# Editing a nanobody against a DUF1706 protein

The target is a DUF1706 domain-containing protein from Paenibacillus: MAIAGTWSIQDIISHIMGWDKSLTKTLIQIINDEQVSFQEQPDVQAFNDASVAFGRNMKPHELLNEAIAQRKQMIRKLKMVSELAFVRPFPNSPYTMENFLQQMFVLHDRHHKEQIMKALRAIR

Our starting binder is a nanobody, numbered sequentially along its chain: QVQLQESGGGLVQAGGSLRLSCAASERDYDIPSMGWFRQAPGREREFLAQILLVIGRTYYAESVKDRTTISRDNAKNTVYLEMNNLNADDTGIYFCAAARHPDPFDLDDIDYWGQGTQVTVSS

Predicted starting complex, target first:
């Protein structure tokens, strides 16, 4: 059942997992003191479509387990980032790693949590 | 509170190009994305393009993807829309939009709108 445009709850979980994988790649670059890249493909529609399609090939409980495992991996990498790395501006940018994580982790999760909770209340 | 101001509208010849600007009154670190909608006379607002401000990733409406470019200049708190090969169907009011989430825009989840700028395409 679609709850966000054409996406079901399972599609949202798969979408979040795709972004967690991307964020984990960025965190690894920072931990390794590498130049940060935010993904080679600028077309977010293709990225989101691939992330959703990946989850549609999985059983729901397998997808949930994989999403949890990916989130745990991201949190482990996040704990390895130094406090100074959070406040350092990206090259030629007014934005810091803290701003990036606030936008792409905290606000993103909150947005989708609200979508899922709204759908669950509607079932009751 | 952020305010969005569009500029660059006006009369454009068919087959020509437009370049619109949207300046945000301040940098709001809880606004990850800005973008553009348009409204033709008698129609609903239609999504055109969106950009994530920190990482520069973009979303485009399929109907305009081949002739449209969104970009940003974070130093100026400004987002730009370029659209080429204009025709009469591109006539309308172009709105800047901003949202407090990084996902693809939906009309229901836009937090801030600009006043709009008129674009008129003539033959």

All structures and outcomes here are computed predictions, untested by experiment.

Round 1. We begin in CDR1 with I31L, at an isoleucine that only grazes target Q103. The edit is predicted to be neutral and is not kept. Leucine makes the same glancing contact, so this side chain probably contributes little to the interface.

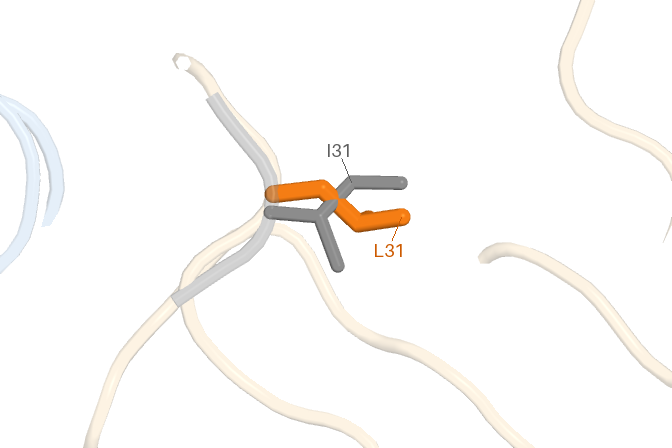
I31L is shown with the old side chain gray and the new one orange; target residues, blue in close-ups, are too distant to appear here. Each close-up shows one of several predicted models, with close polar atoms joined by dashes; the text follows the consensus of the predictions, so the two can differ.

Round 2. P32R replaces a CDR1 proline that rests against target Q103. This is expected to hurt badly, and we drop it. No reliable bound arrangement emerges, perhaps because the long, charged arginine cannot fit where the compact proline sits.

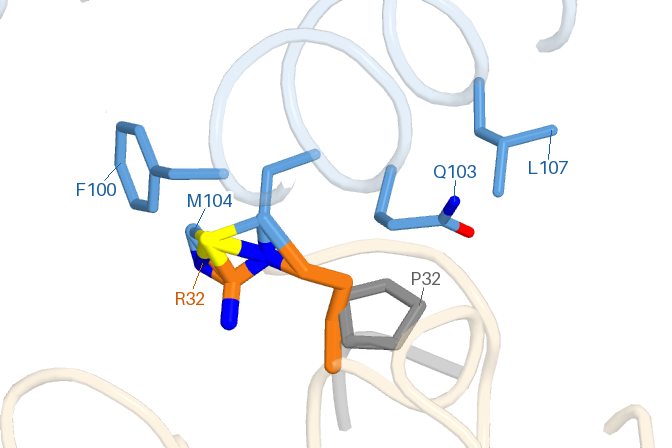
P32R is shown with target F100, Q103, M104 and L107.

Round 3. Next come D30N in CDR1 and Y59N in CDR2. The aspartate hydrogen-bonds to target Q102, and the tyrosine lies against target V44. The pair is predicted to be neutral and is set aside. Binder N30 keeps the hydrogen bond and adds contact with target L107, while N59 only skims the target. Small gains and losses may cancel.

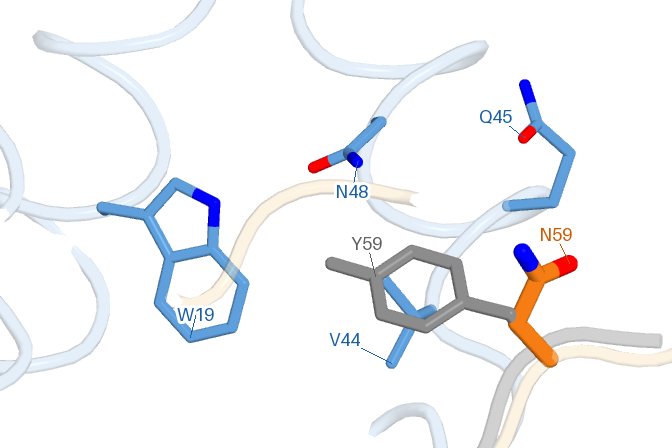
Y59N is shown with target W19, V44, Q45 and N48.

Round 4. L52I changes a CDR2 leucine touching target M104, and P104G changes a CDR3 proline that brushes target N48. Together they are computed to be unfavorable, so neither stays. Isoleucine still meets target M104, and glycine just reaches target H111. Altered branching or a looser CDR3 could be responsible.

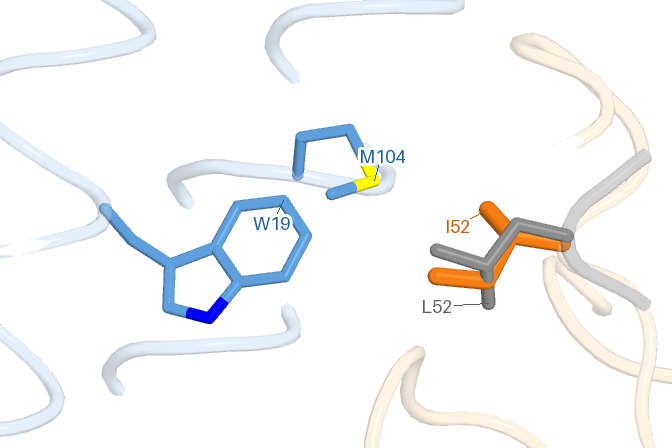
L52I is shown with target W19 and M104.

Round 5. Now we have I31P, at the light contact with target Q103, and L52F, at the leucine against target M104. The combination is predicted to be strongly deleterious and is discarded. The binder cannot be placed with confidence. Proline may distort CDR1, or phenylalanine may crowd the interface.

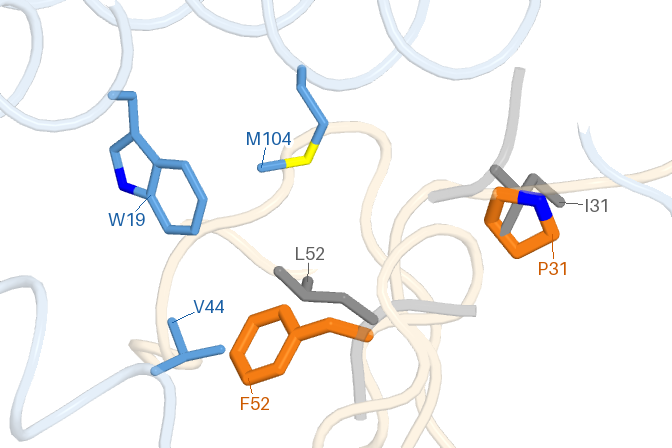
L52F and I31P are shown with target W19, V44 and M104.

Round 6. V54F enlarges a CDR2 valine nestled among target F90, Y95 and F100, while P104Q replaces the proline near target N48. The pair is expected to hurt severely, and we keep the starting design. With no dependable pose, we can only suspect an overfilled aromatic pocket or a less rigid CDR3.

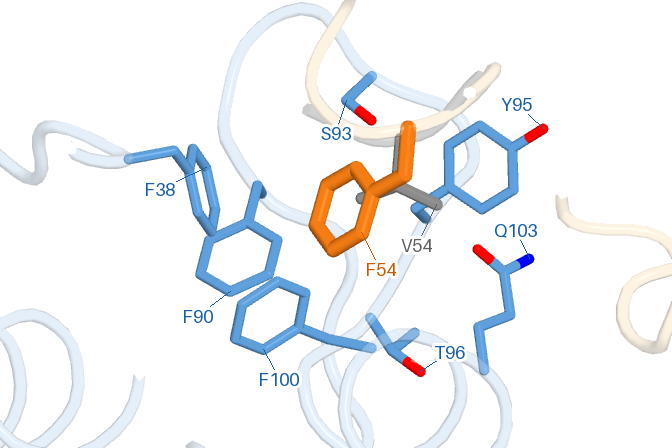
V54F is shown with target residues including F38, F90, Y95 and F100.

Round 7. D109W replaces a CDR3 aspartate whose only target partner is H111. It is predicted to be beneficial, giving us a new best design so far. Tryptophan keeps that contact and extends along the target helix to E114, Q115 and K118. Its broad ring probably covers surface that aspartate cannot reach.

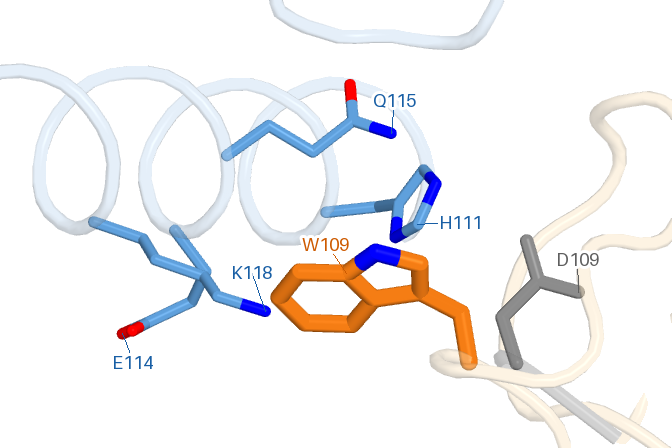
D109W is shown with target H111, E114, Q115 and K118.

Round 8. With binder W109 in place, P32I swaps the proline against target Q103 for a branched hydrophobic residue. This is computed to be highly unfavorable and is dropped. Isoleucine touches both Q103 and L107 of the target, while binder L52 loses target M104. The contacts alone do not explain so large a penalty, though the added bulk may shift the binder.

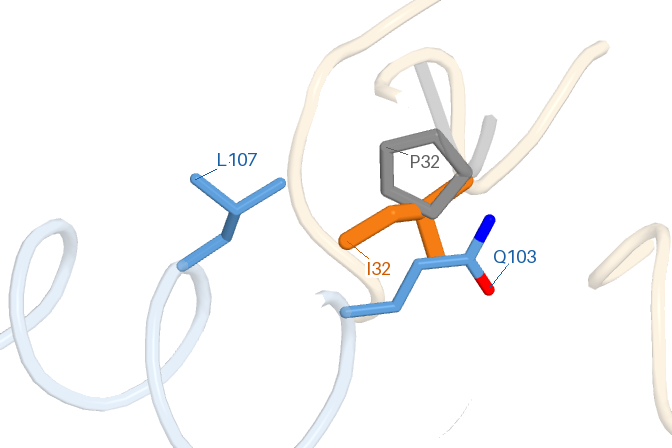
P32I is shown with target Q103 and L107.

Round 9. P32E puts an acid in place of that same proline beside target Q103. The edit is predicted to be strongly deleterious, so proline stays. No trustworthy pose results. Positive, negative and hydrophobic replacements have now fared alike, which suggests that size matters more than charge.

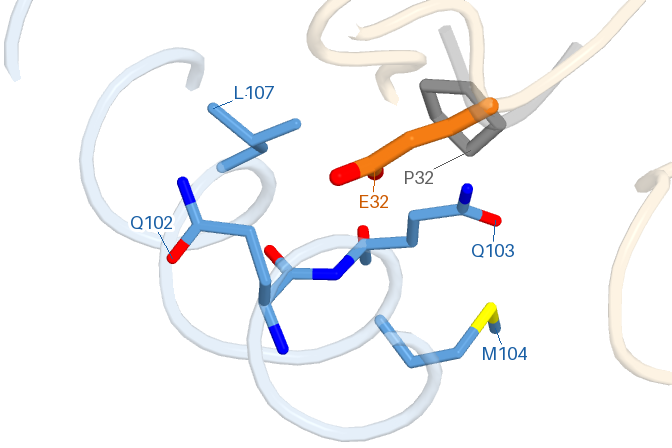
P32E is laid onto the earlier design's pose, with target Q102, Q103, M104 and L107.

Round 10. R57N shortens a CDR2 arginine that hydrogen-bonds to the target backbone at F38 and leans on Q39 and V44. It is predicted to be neutral, leaving the best design so far unchanged. Asparagine bonds to the backbone of target Q41 and still touches V44, apparently an even trade.

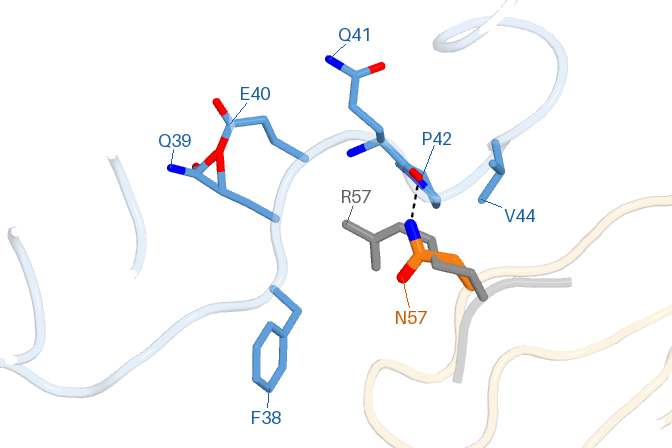
R57N is shown with target F38 through P42 and V44.

Round 11. R57N returns, paired with T58Y. The arginine contacts target F38, Q39 and V44, while the neighboring threonine has no consistent partner at this stage. The pair is expected to help, and both edits carry forward. Binder N57 bonds to the backbone of target Q39 and Q41. Binder Y58 lies against target P42 and D43 and makes backbone-to-backbone hydrogen bonds with P42 and V44. Since R57N alone is neutral, tyrosine makes the difference in this pairing, perhaps by steadying the two backbones side by side.

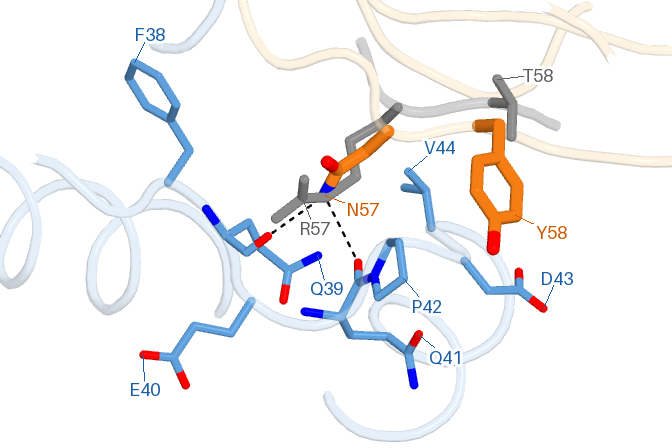
R57N and T58Y are shown with target F38 through V44.

Round 12. P102T replaces a CDR3 proline seated against target M104 and H108. It is computed to be very unfavorable and is not kept. Threonine loses target H108, binder H101 loses target H111, and binder W109 loses target E114 and Q115. Such scattered losses suggest that the proline shapes the whole loop.

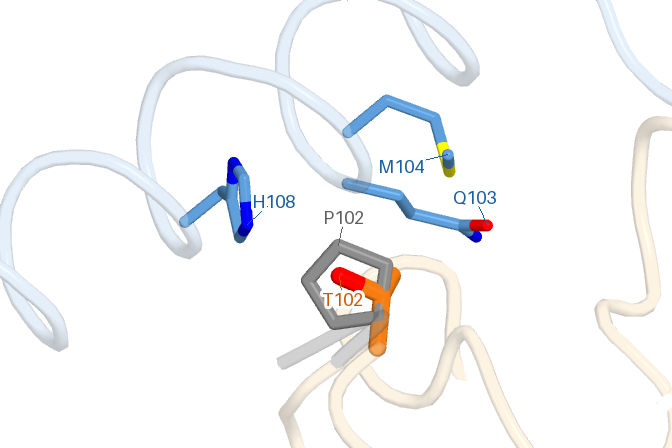
P102T is shown with target Q103, M104 and H108.

Round 13. Y29W changes a CDR1 tyrosine that touches target Y95 and N99 and bonds through its backbone to target Q103. Alongside it, D103R changes a CDR3 aspartate hydrogen-bonded to target H15, H108 and H112. The pair is expected to hurt greatly and is discarded. There is no credible pose. Arginine seems ill suited to replace a small hydrogen-bond acceptor among histidines, but the tryptophan may contribute too.

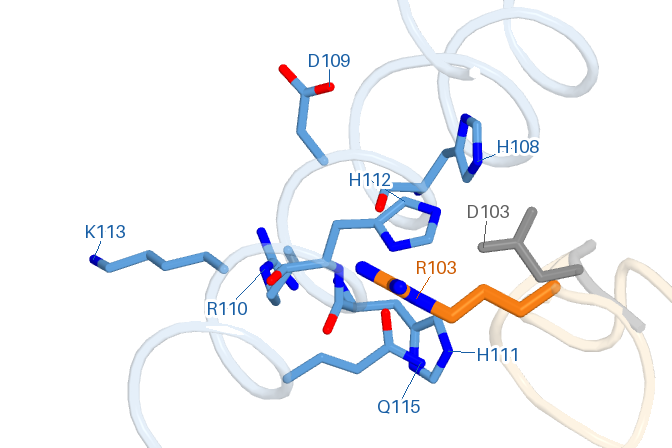
D103R is laid onto the earlier design's pose, with target residues including H108, H111 and H112.

Round 14. P32E and P104L remove two binder prolines, the first against target Q103 and the second grazing target N48. The result is predicted to be severely deleterious, and both prolines stay. Again the binder's placement is uncertain. P32E hurts badly by itself in round 9, so we learn little about P104L.

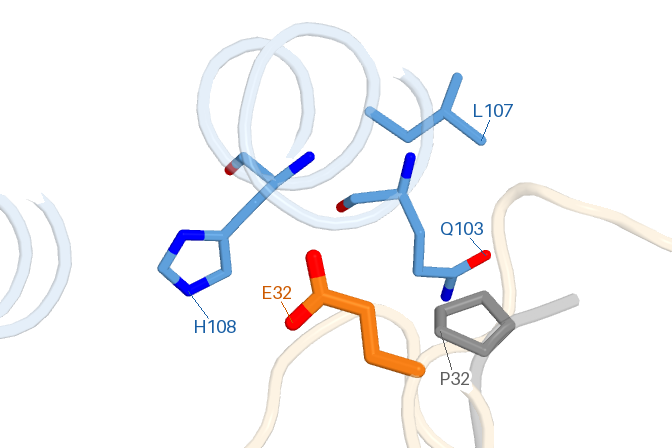
P32E is shown with target Q103, L107 and H108.

Round 15. L52P replaces the CDR2 leucine we have seen beside target M104. This is computed to be strongly unfavorable, and leucine remains. No convincing complex emerges. Proline restricts the backbone and lacks an amide hydrogen, so it may disrupt the strand leading into the loop.

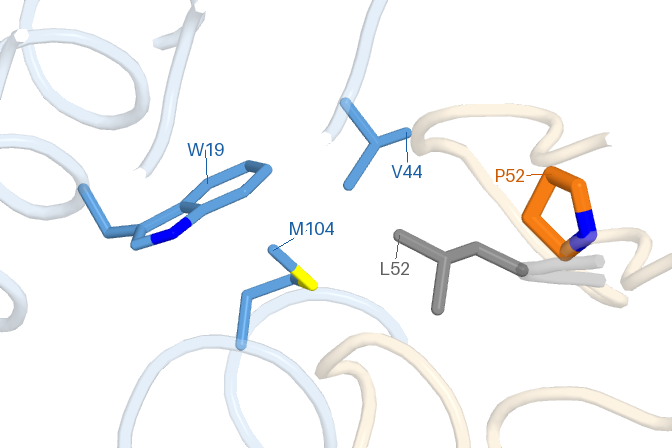
L52P is shown with target W19, V44 and M104.

Round 16. P32A exchanges the proline against target Q103 for alanine. The edit is predicted to be beneficial and joins the best design so far. Alanine keeps the contact, the backbone of binder I31 gains a hydrogen bond to target Q103, and binder L52 now meets target W19 and V44. That bond also appears with P32I, so it is not sufficient. Alanine probably frees the backbone without adding bulk.

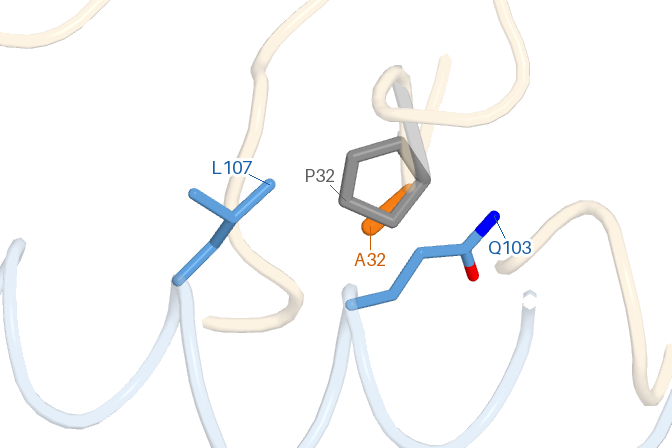
P32A is shown with target Q103 and L107.

Round 17. I55W replaces a CDR2 isoleucine tucked against target W19, F38 and F100. It is expected to hurt, so we keep isoleucine. Tryptophan gains target V36 and F90 but gives up W19, and binder N57 loses both hydrogen bonds to the target backbone. The large ring may push the loop out of place.

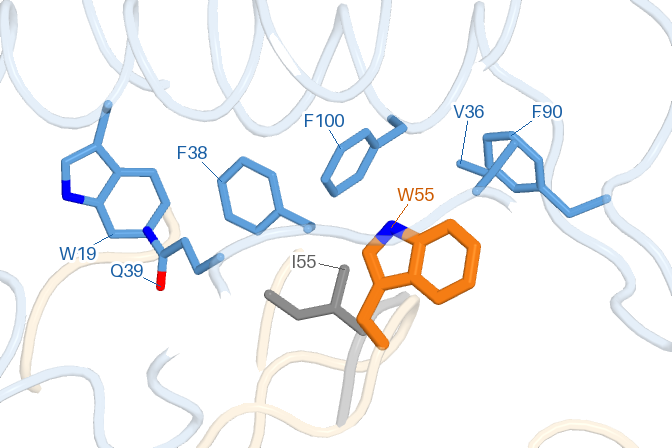
I55W is shown with target W19, V36, F38, Q39, F90 and F100.

Round 18. D30S changes an aspartate now resting on target L107, while N57R changes the asparagine that bonds to target Q39 and Q41 and touches P42. The pair is computed to be unfavorable and is dropped. Serine makes only faint contacts, and arginine loses the bond to target Q41. Either loss could account for the result.

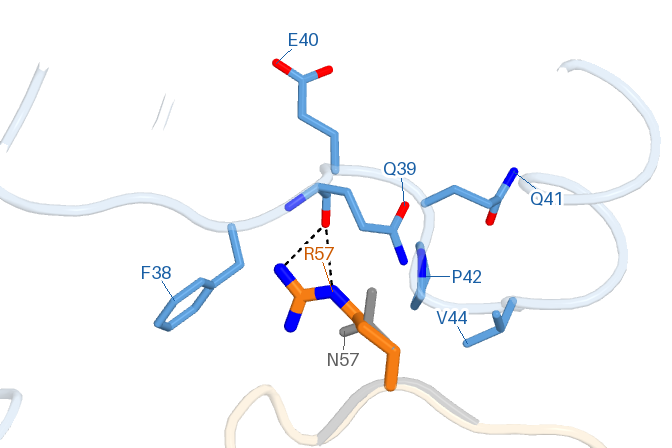
N57R is shown with target F38 through P42 and V44.

The best design overall comes from round 16. It carries P32A, R57N, T58Y and D109W, which together are predicted to be strongly beneficial relative to the start.

Here is its sequence: QVQLQESGGGLVQAGGSLRLSCAASERDYDIASMGWFRQAPGREREFLAQILLVIGNYYYAESVKDRTTISRDNAKNTVYLEMNNLNADDTGIYFCAAARHPDPFDLDWIDYWGQGTQVTVSS

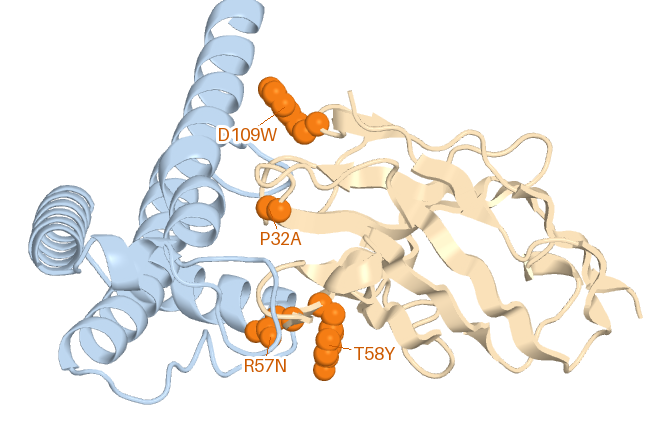
The final complex shows the target in pale blue and the binder in pale orange, with side chains that differ from the start as orange spheres.

So what does this target want from a binder? In CDR2, the predictions favor moderately sized aliphatic side chains, L52, V54 and I55, against the target's aromatic patch of W19, F38, F90, Y95 and F100. They also favor binder N57 with Y58, combining hydrogen bonds and ring packing along target Q39 to V44. In CDR1, they favor a small alanine at 32 beside target Q103, with binder Y29 retained against target Y95.

In CDR3, the favored design keeps P102 for shape and D103 for the target's histidine cluster, although that aspartate is never edited alone. It adds a broad aromatic, W109, along the target helix from H111 to K118. The predictions argue against larger side chains at binder position 32, proline at 52, tryptophan at 55 and threonine at 102. Extra bulk appears to pay only where it leaves the neighboring contacts largely intact.